# Reading a nanobody interface on a DUF6924 protein

The surface this nanobody covers is a patchwork of strands, loops and helices, with charged and nonpolar side chains close together. It belongs to a DUF6924 domain-containing protein from Actinomycetes, of which the sequence here may be a single domain. Nothing has been assayed: every structure and every effect on binding is a model's prediction.

Target sequence: MDRLPEGSGAVVIRTDFTDERAWDQLRTYMDSYAPEGLLVDVRTVDDPRNQGMTTGQLRSLVPDRAEYPYLAVADSGTFASHLAARDRTLLVVDLDEEGPGEVFRAVASSLAEIDANLSLANTDFGDYVEGVGHDGVYRGLEGM

Starting nanobody: EVQLVESGGGLVQAGGSLRLSCVASGITEGLYIVAWYRQPPGNERDWVATIRGDKLNYADSVKGRFTVSRDNAKNTLYLQMNSLEPEDTATYYCWDLERGIWGQGTLVTVSS

Numbering runs sequentially along each chain and follows no antibody scheme. At the start, the binder's CDR3 loop meets target Gly77, Val103, Arg105 and Gly136, while CDR2 reaches target Val129 and Asp135. Framework tryptophans rest against target Ala80, His134 and Asp135.

Each design makes substitutions in the binder and is compared with its parent, the best design up to that point.

## 1. V34L, D54E and L56K

Q: Is the variant with V34L, D54E and L56K going to bind the target worse?

A: Yes, worse, by prediction, so the parent stays. Binder Val34 in CDR1 and Asp54 and Leu56 in CDR2 have no lasting target contacts, yet the variant cannot be placed confidently. The contacts do not explain this loss.

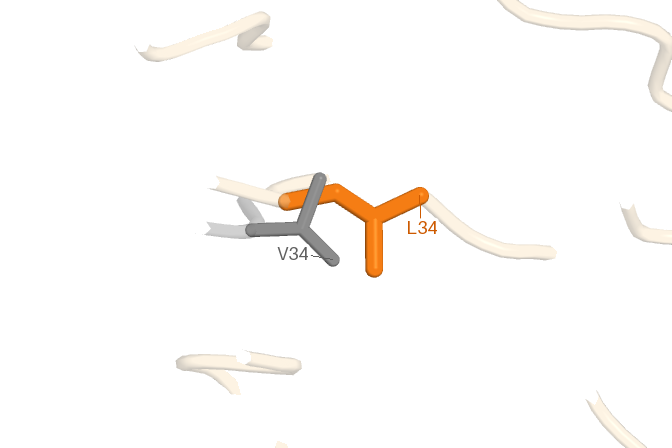
V34L, with no target residue near enough to draw; close-ups show old side chains gray, new ones orange and target residues blue. Here and below, any dashes link polar atoms that lie close in one sampled model; the text counts only contacts that most of the models share.

## 2. W95Y

Q: Does W95Y give the target a stronger partner than the parent?

A: No, a weaker one is predicted. Binder Trp95 in CDR3 lies against target Arg105, and with tyrosine the binding position becomes uncertain. Aromatic rings suit arginine's flat, charged end, but tyrosine's smaller ring may cover too little of it.

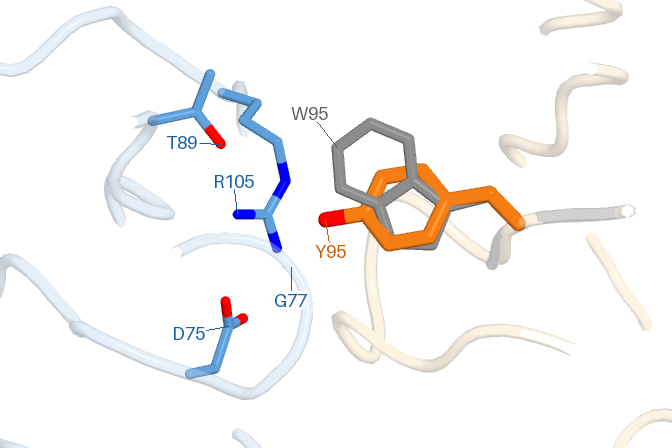
W95Y, overlaid on the parent's pose, near target Asp75, Gly77, Thr89 and Arg105.

## 3. I33M and E98F

Q: How would you describe the impact of I33M and E98F on binding?

A: Negative, most likely. Binder Ile33 in CDR1 grazes target Val103, and Glu98 in CDR3 rests against it. No reliable pose remains. Phenylalanine might seem a natural neighbour for valine, but its ring could crowd the site; methionine may equally be responsible.

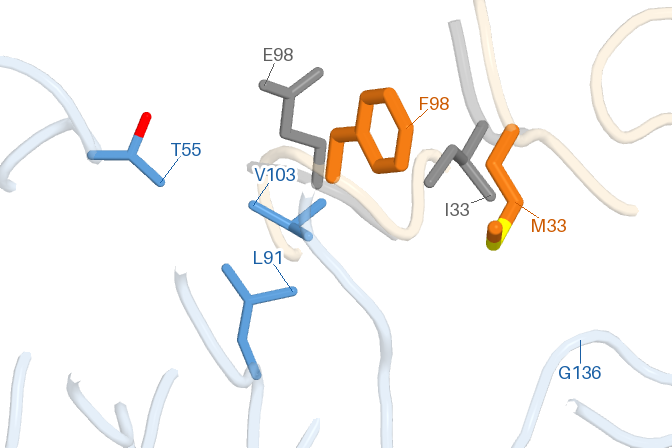
E98F and I33M near target Thr55, Leu91, Val103 and Gly136.

## 4. R52L and W95M

Q: Where does the variant with R52L and W95M land relative to the parent?

A: Below it in predicted binding. Binder Arg52 in CDR2 leans on target Val129, and Trp95 on target Arg105. The variant has no dependable placement, perhaps because it gives up both a long charged side chain and a broad ring.

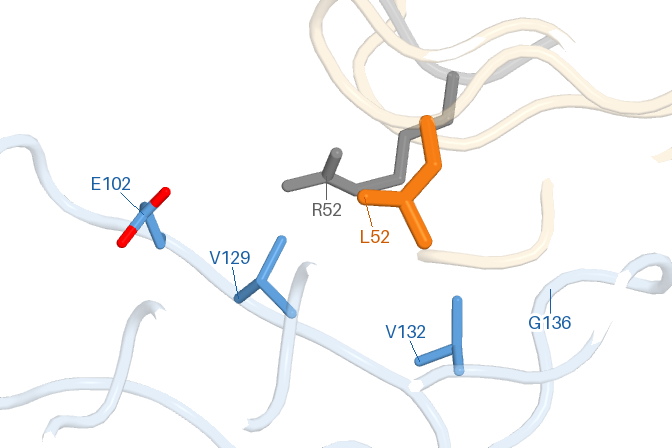
R52L near target Glu102, Val129, Val132 and Gly136.

## 5. I33L and D54E

Q: Is the variant with I33L and D54E going to bind worse?

A: No, better, the model predicts, and it becomes the parent. Binder Leu33 loses isoleucine's light touch on target Val103, and position 54 still makes no stable contact. However, binder Tyr32 gains a hydrogen bond to target Glu102. A subtle resettling of CDR1 could account for that, though neither substitution is tested alone.

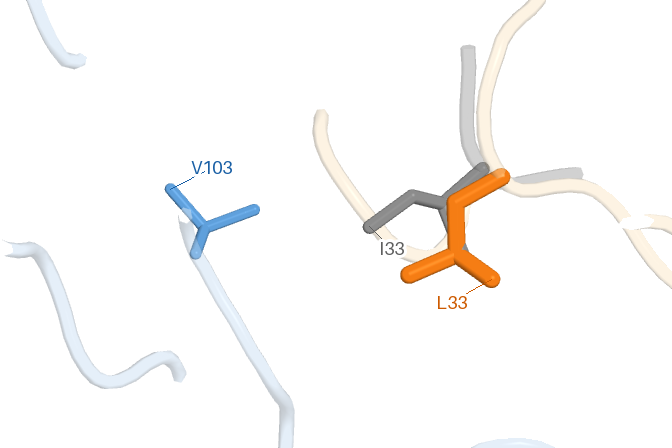
I33L beside target Val103.

## 6. R99N

Q: Does R99N give the target a stronger partner than the parent?

A: No, a far weaker one is predicted. Binder Arg99 in CDR3 only brushes target Asp75, yet asparagine leaves the complex without a credible pose. So faint a contact hardly explains the drop; attraction to the aspartate or support for the loop's shape might contribute.

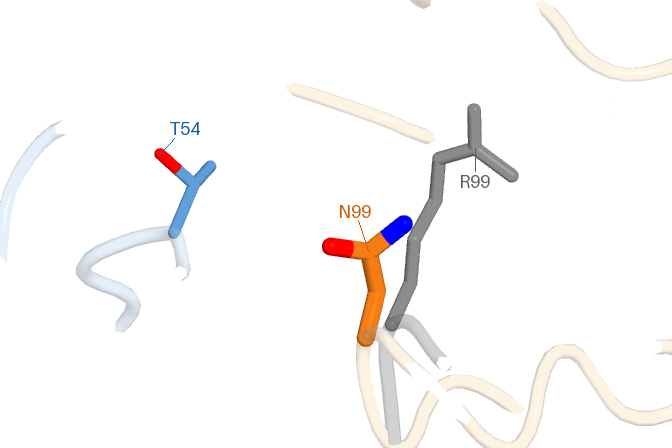
R99N near target Thr54.

## 7. Y32H, W95L and L97Q

Q: How would you describe the impact of Y32H, W95L and L97Q?

A: Strongly negative for binding, most likely. In the parent, binder Tyr32 hydrogen-bonds to target Glu102, and Trp95 covers target Arg105 and Val137. Binder Leu97 in CDR3 makes a backbone hydrogen bond to that arginine and nestles against it and target Gly136. The variant cannot be placed reliably. Shorter reach at 32, a missing ring at 95 or polarity at 97 could each matter.

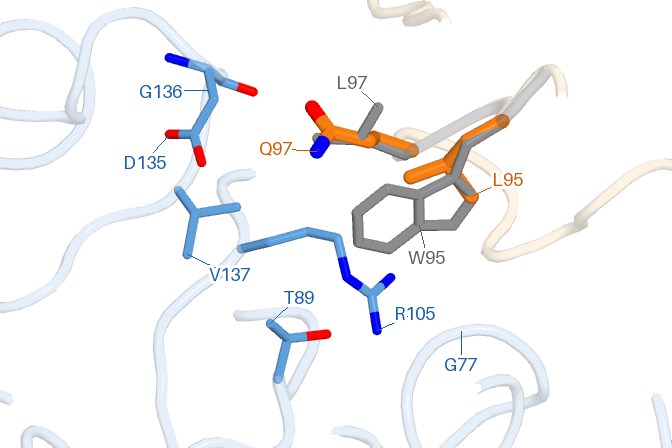
L97Q and W95L, overlaid on the parent's pose, near target Arg105, Asp135, Gly136 and Val137.

## 8. L56K, N57S and I101T

Q: Where does the variant with L56K, N57S and I101T land?

A: Above the parent in predicted binding, so all three carry forward. Binder position 56 stays clear of the target, while Ser57 in CDR2 only skims target His134, where asparagine packed. Thr101 in CDR3 picks up a light contact with target Ser76, and binder Thr50 gains a hydrogen bond to the backbone of target His134. Credit cannot be divided.

With D54E and L56K both now accepted, V34L becomes the likeliest culprit in design 1, although the background differs.

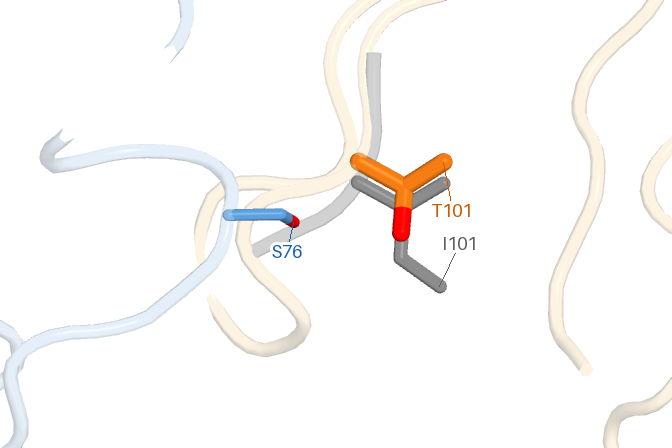
I101T beside target Ser76.

## 9. R52Y and R99I

Q: Is the variant with R52Y and R99I going to bind worse?

A: Yes, far worse, by prediction. Binder Arg52 now forms a salt bridge with target Glu102, hydrogen-bonds to the backbone of target Val103 and lies against Val129. Binder Arg99 grazes target Asp75, Ser76 and Arg105. No convincing pose survives. Tyrosine cannot form the salt bridge, but the loss of Arg99 may also count.

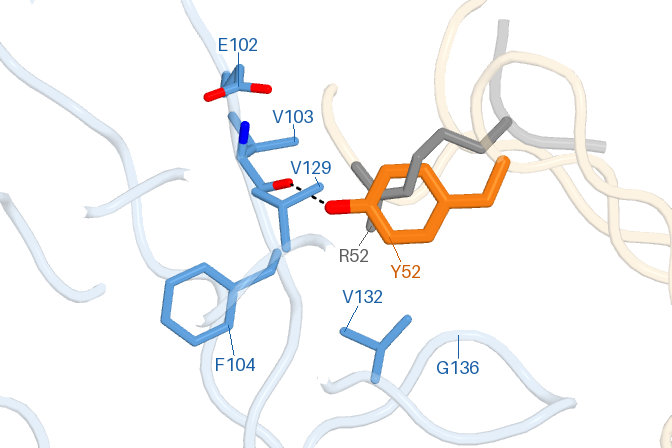
R52Y near target Glu102, Val103, Phe104 and Val129.

## 10. R52K

Q: Does R52K give the target a stronger partner than the parent?

A: No, the model expects a far weaker one. Lysine keeps the positive charge, yet the binder's placement becomes unreliable. Charge alone therefore seems insufficient: arginine's branched tip can engage target Glu102 and the Val103 backbone together, which is harder for lysine's single amino group.

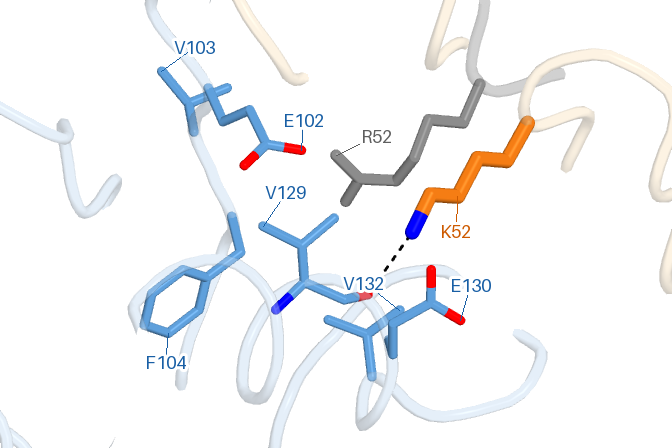
R52K near target Glu102, Val103, Val129 and Glu130.

## 11. R52Q and L97D

Q: How would you describe the impact of R52Q and L97D?

A: Strongly negative for binding, most likely, with no trustworthy pose. Glutamine at binder position 52 can donate hydrogen bonds but has no charge to pair with target Glu102. Aspartate at 97 might attract target Arg105, yet it gives up leucine's nonpolar packing there and on target Gly136. Their effects cannot be separated.

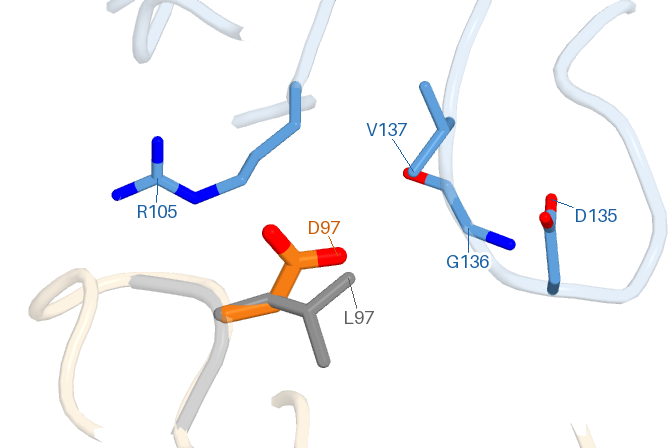
L97D, overlaid on the parent's pose, near target Arg105, Asp135, Gly136 and Val137.

## 12. Y32D, S57E and G100Y

Q: Where does the variant with Y32D, S57E and G100Y land?

A: Far below the parent in predicted binding, and its position is uncertain. Aspartate replaces binder Tyr32, which bonds to and packs against target Glu102, and could repel that acid. Binder Ser57 has only a marginal contact with target His134 to lose. Binder Gly100 in CDR3 hydrogen-bonds backbone to backbone with target Gly77, a close approach that tyrosine might obstruct.

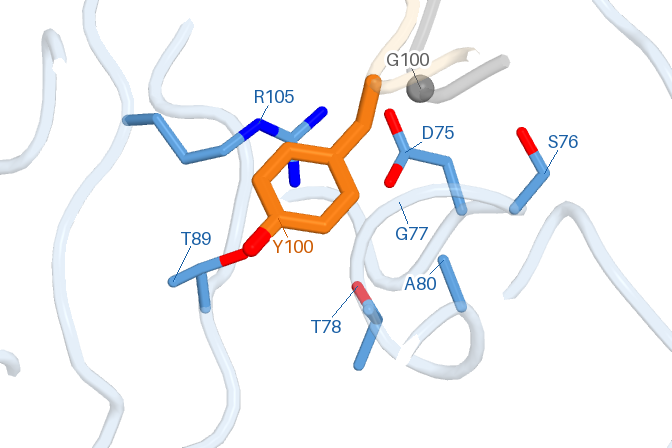
G100Y near target Asp75, Ser76, Gly77 and Arg105.

## 13. R52Y, R99Y and G100N

Q: Is the variant with R52Y, R99Y and G100N going to bind worse?

A: Yes, far worse, the model predicts, and no clear pose emerges. The binder loses Arg52's charge opposite target Glu102 and Arg99's near target Asp75. Asparagine also adds a side chain where Gly100 meets target Gly77. Each is a plausible cause.

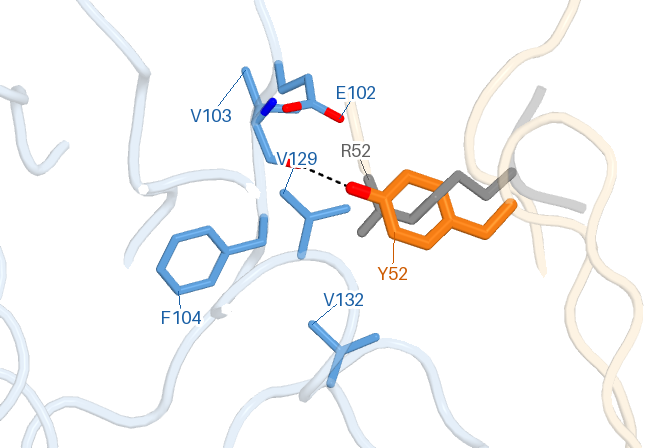
R52Y near target Glu102, Val103, Val129 and Val132.

## 14. S57T

Q: Does S57T give the target a stronger partner than the parent?

A: Yes, a stronger one is predicted, and it becomes the parent. Binder Thr57 loses serine's faint contact with target His134. Binder Thr50 also loses its hydrogen bond to that histidine's backbone, and Leu97 its packing on target Arg105. These changes do not explain the gain; threonine's preference for extended backbone may steady the binder itself.

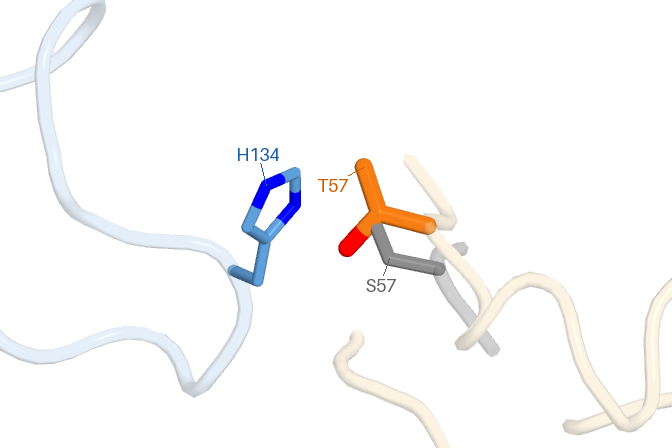
S57T near target His134.

## 15. Y32F and R52G

Q: How would you describe the impact of Y32F and R52G?

A: Strongly negative for binding, most likely. Both binder positions face target Glu102. Phenylalanine keeps the ring but lacks Tyr32's hydrogen-bonding hydroxyl, while glycine removes the whole Arg52 side chain. The variant has no secure placement, and the hydroxyl's own importance stays unknown.

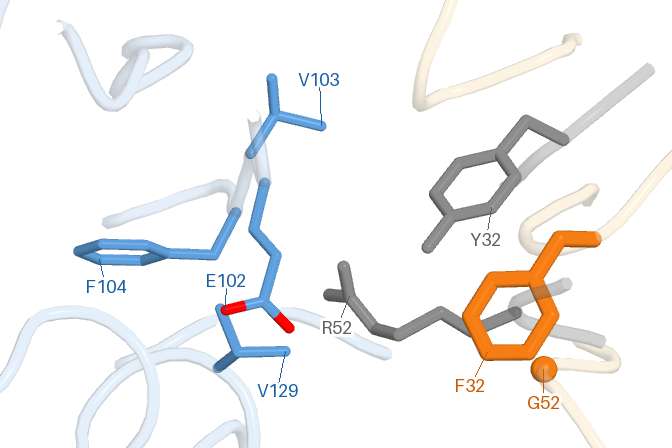
R52G and Y32F near target Glu102, Val103, Phe104 and Val129.

## 16. R52L and L97D

Q: Where does the variant with R52L and L97D land?

A: Far below the parent in predicted binding, again without a reliable pose. Leucine at binder position 52 could still pack against target Val129, but its side chain offers nothing polar to target Glu102 or the Val103 backbone. Aspartate at 97 puts a charge where leucine meets target Gly136. Losing Arg52 may be enough, so the aspartate's cost is unclear.

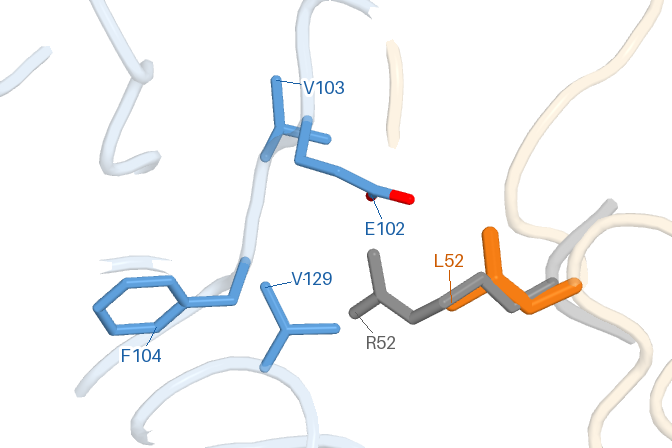
R52L, overlaid on the parent's pose, near target Glu102, Val103, Phe104 and Val129.

## 17. W95M and E98M

Q: Is the variant with W95M and E98M going to bind worse?

A: Yes, far worse, by prediction. Binder Trp95 spans target Arg105 and Val137, while Glu98 now hydrogen-bonds to target Thr55 and packs against it and Val103. The variant cannot be positioned confidently. Flexible methionine probably imitates neither the flat ring nor the carboxylate well.

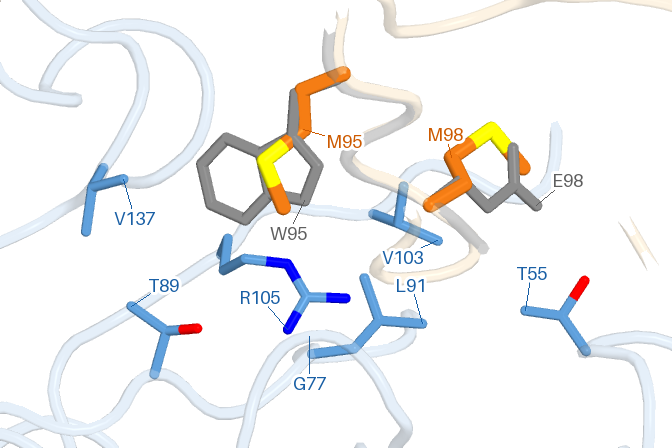
E98M and W95M, overlaid on the parent's pose, near target Thr55, Val103, Arg105 and Val137.

## 18. V34M and T50V

Q: Do V34M and T50V give the target a stronger partner than the parent?

A: Yes, a stronger one is predicted, and both are kept. Binder position 34 stays out of contact. In CDR2, Thr50 has no persistent contact in the parent, whereas Val50 packs against target Asp135 and Gly136. Swapping a hydroxyl for a methyl may suit this spot, though Met34 could also help from within the binder.

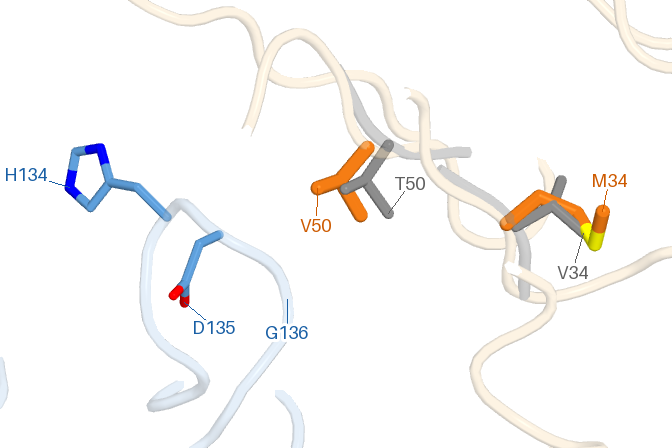
T50V and V34M near target His134, Asp135 and Gly136.

## What this target wants from a binder

Design 18 is the best overall, carrying I33L, V34M, T50V, D54E, L56K, N57T and I101T. It is predicted to bind far better than the start, with a moderately confident interface.

Final nanobody: EVQLVESGGGLVQAGGSLRLSCVASGITEGLYLMAWYRQPPGNERDWVAVIRGEKKTYADSVKGRFTVSRDNAKNTLYLQMNSLEPEDTATYYCWDLERGTWGQGTLVTVSS

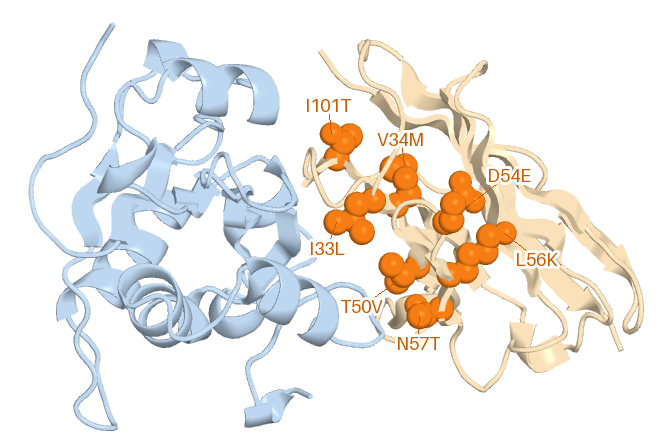
The final complex, with the target pale blue, the binder pale orange and side chains that differ from the start as orange spheres.

The predictions favor arginine at binder position 52, linking target Glu102, Val103 and Val129, and tryptophan at 95, covering target Arg105 and Val137. They also favor Arg99 despite its faint contacts. Single substitutions support all three.

The modelled interface further suggests a hydrogen-bonding aromatic at 32 for target Glu102, nonpolar side chains at 50 and 97 by target Gly136, glutamate at 98 for target Thr55, and glycine at 100 against target Gly77. These preferences are less certain because the substitutions come in groups.

Around them, binder Lys55 pairs with target Glu130. In the framework, Tyr37 hydrogen-bonds to the backbone of target Asp135, Trp47 rests on target His134 and Asp135, and Arg45 and Trp102 meet target His82. None of these binder positions is varied.

The predictions favor keeping the central contacts and making modest changes around them, as at binder positions 33, 50, 57 and 101. They argue against replacing Arg52, Trp95 or Arg99, even with relatives as close as lysine for Arg52 or tyrosine for Trp95.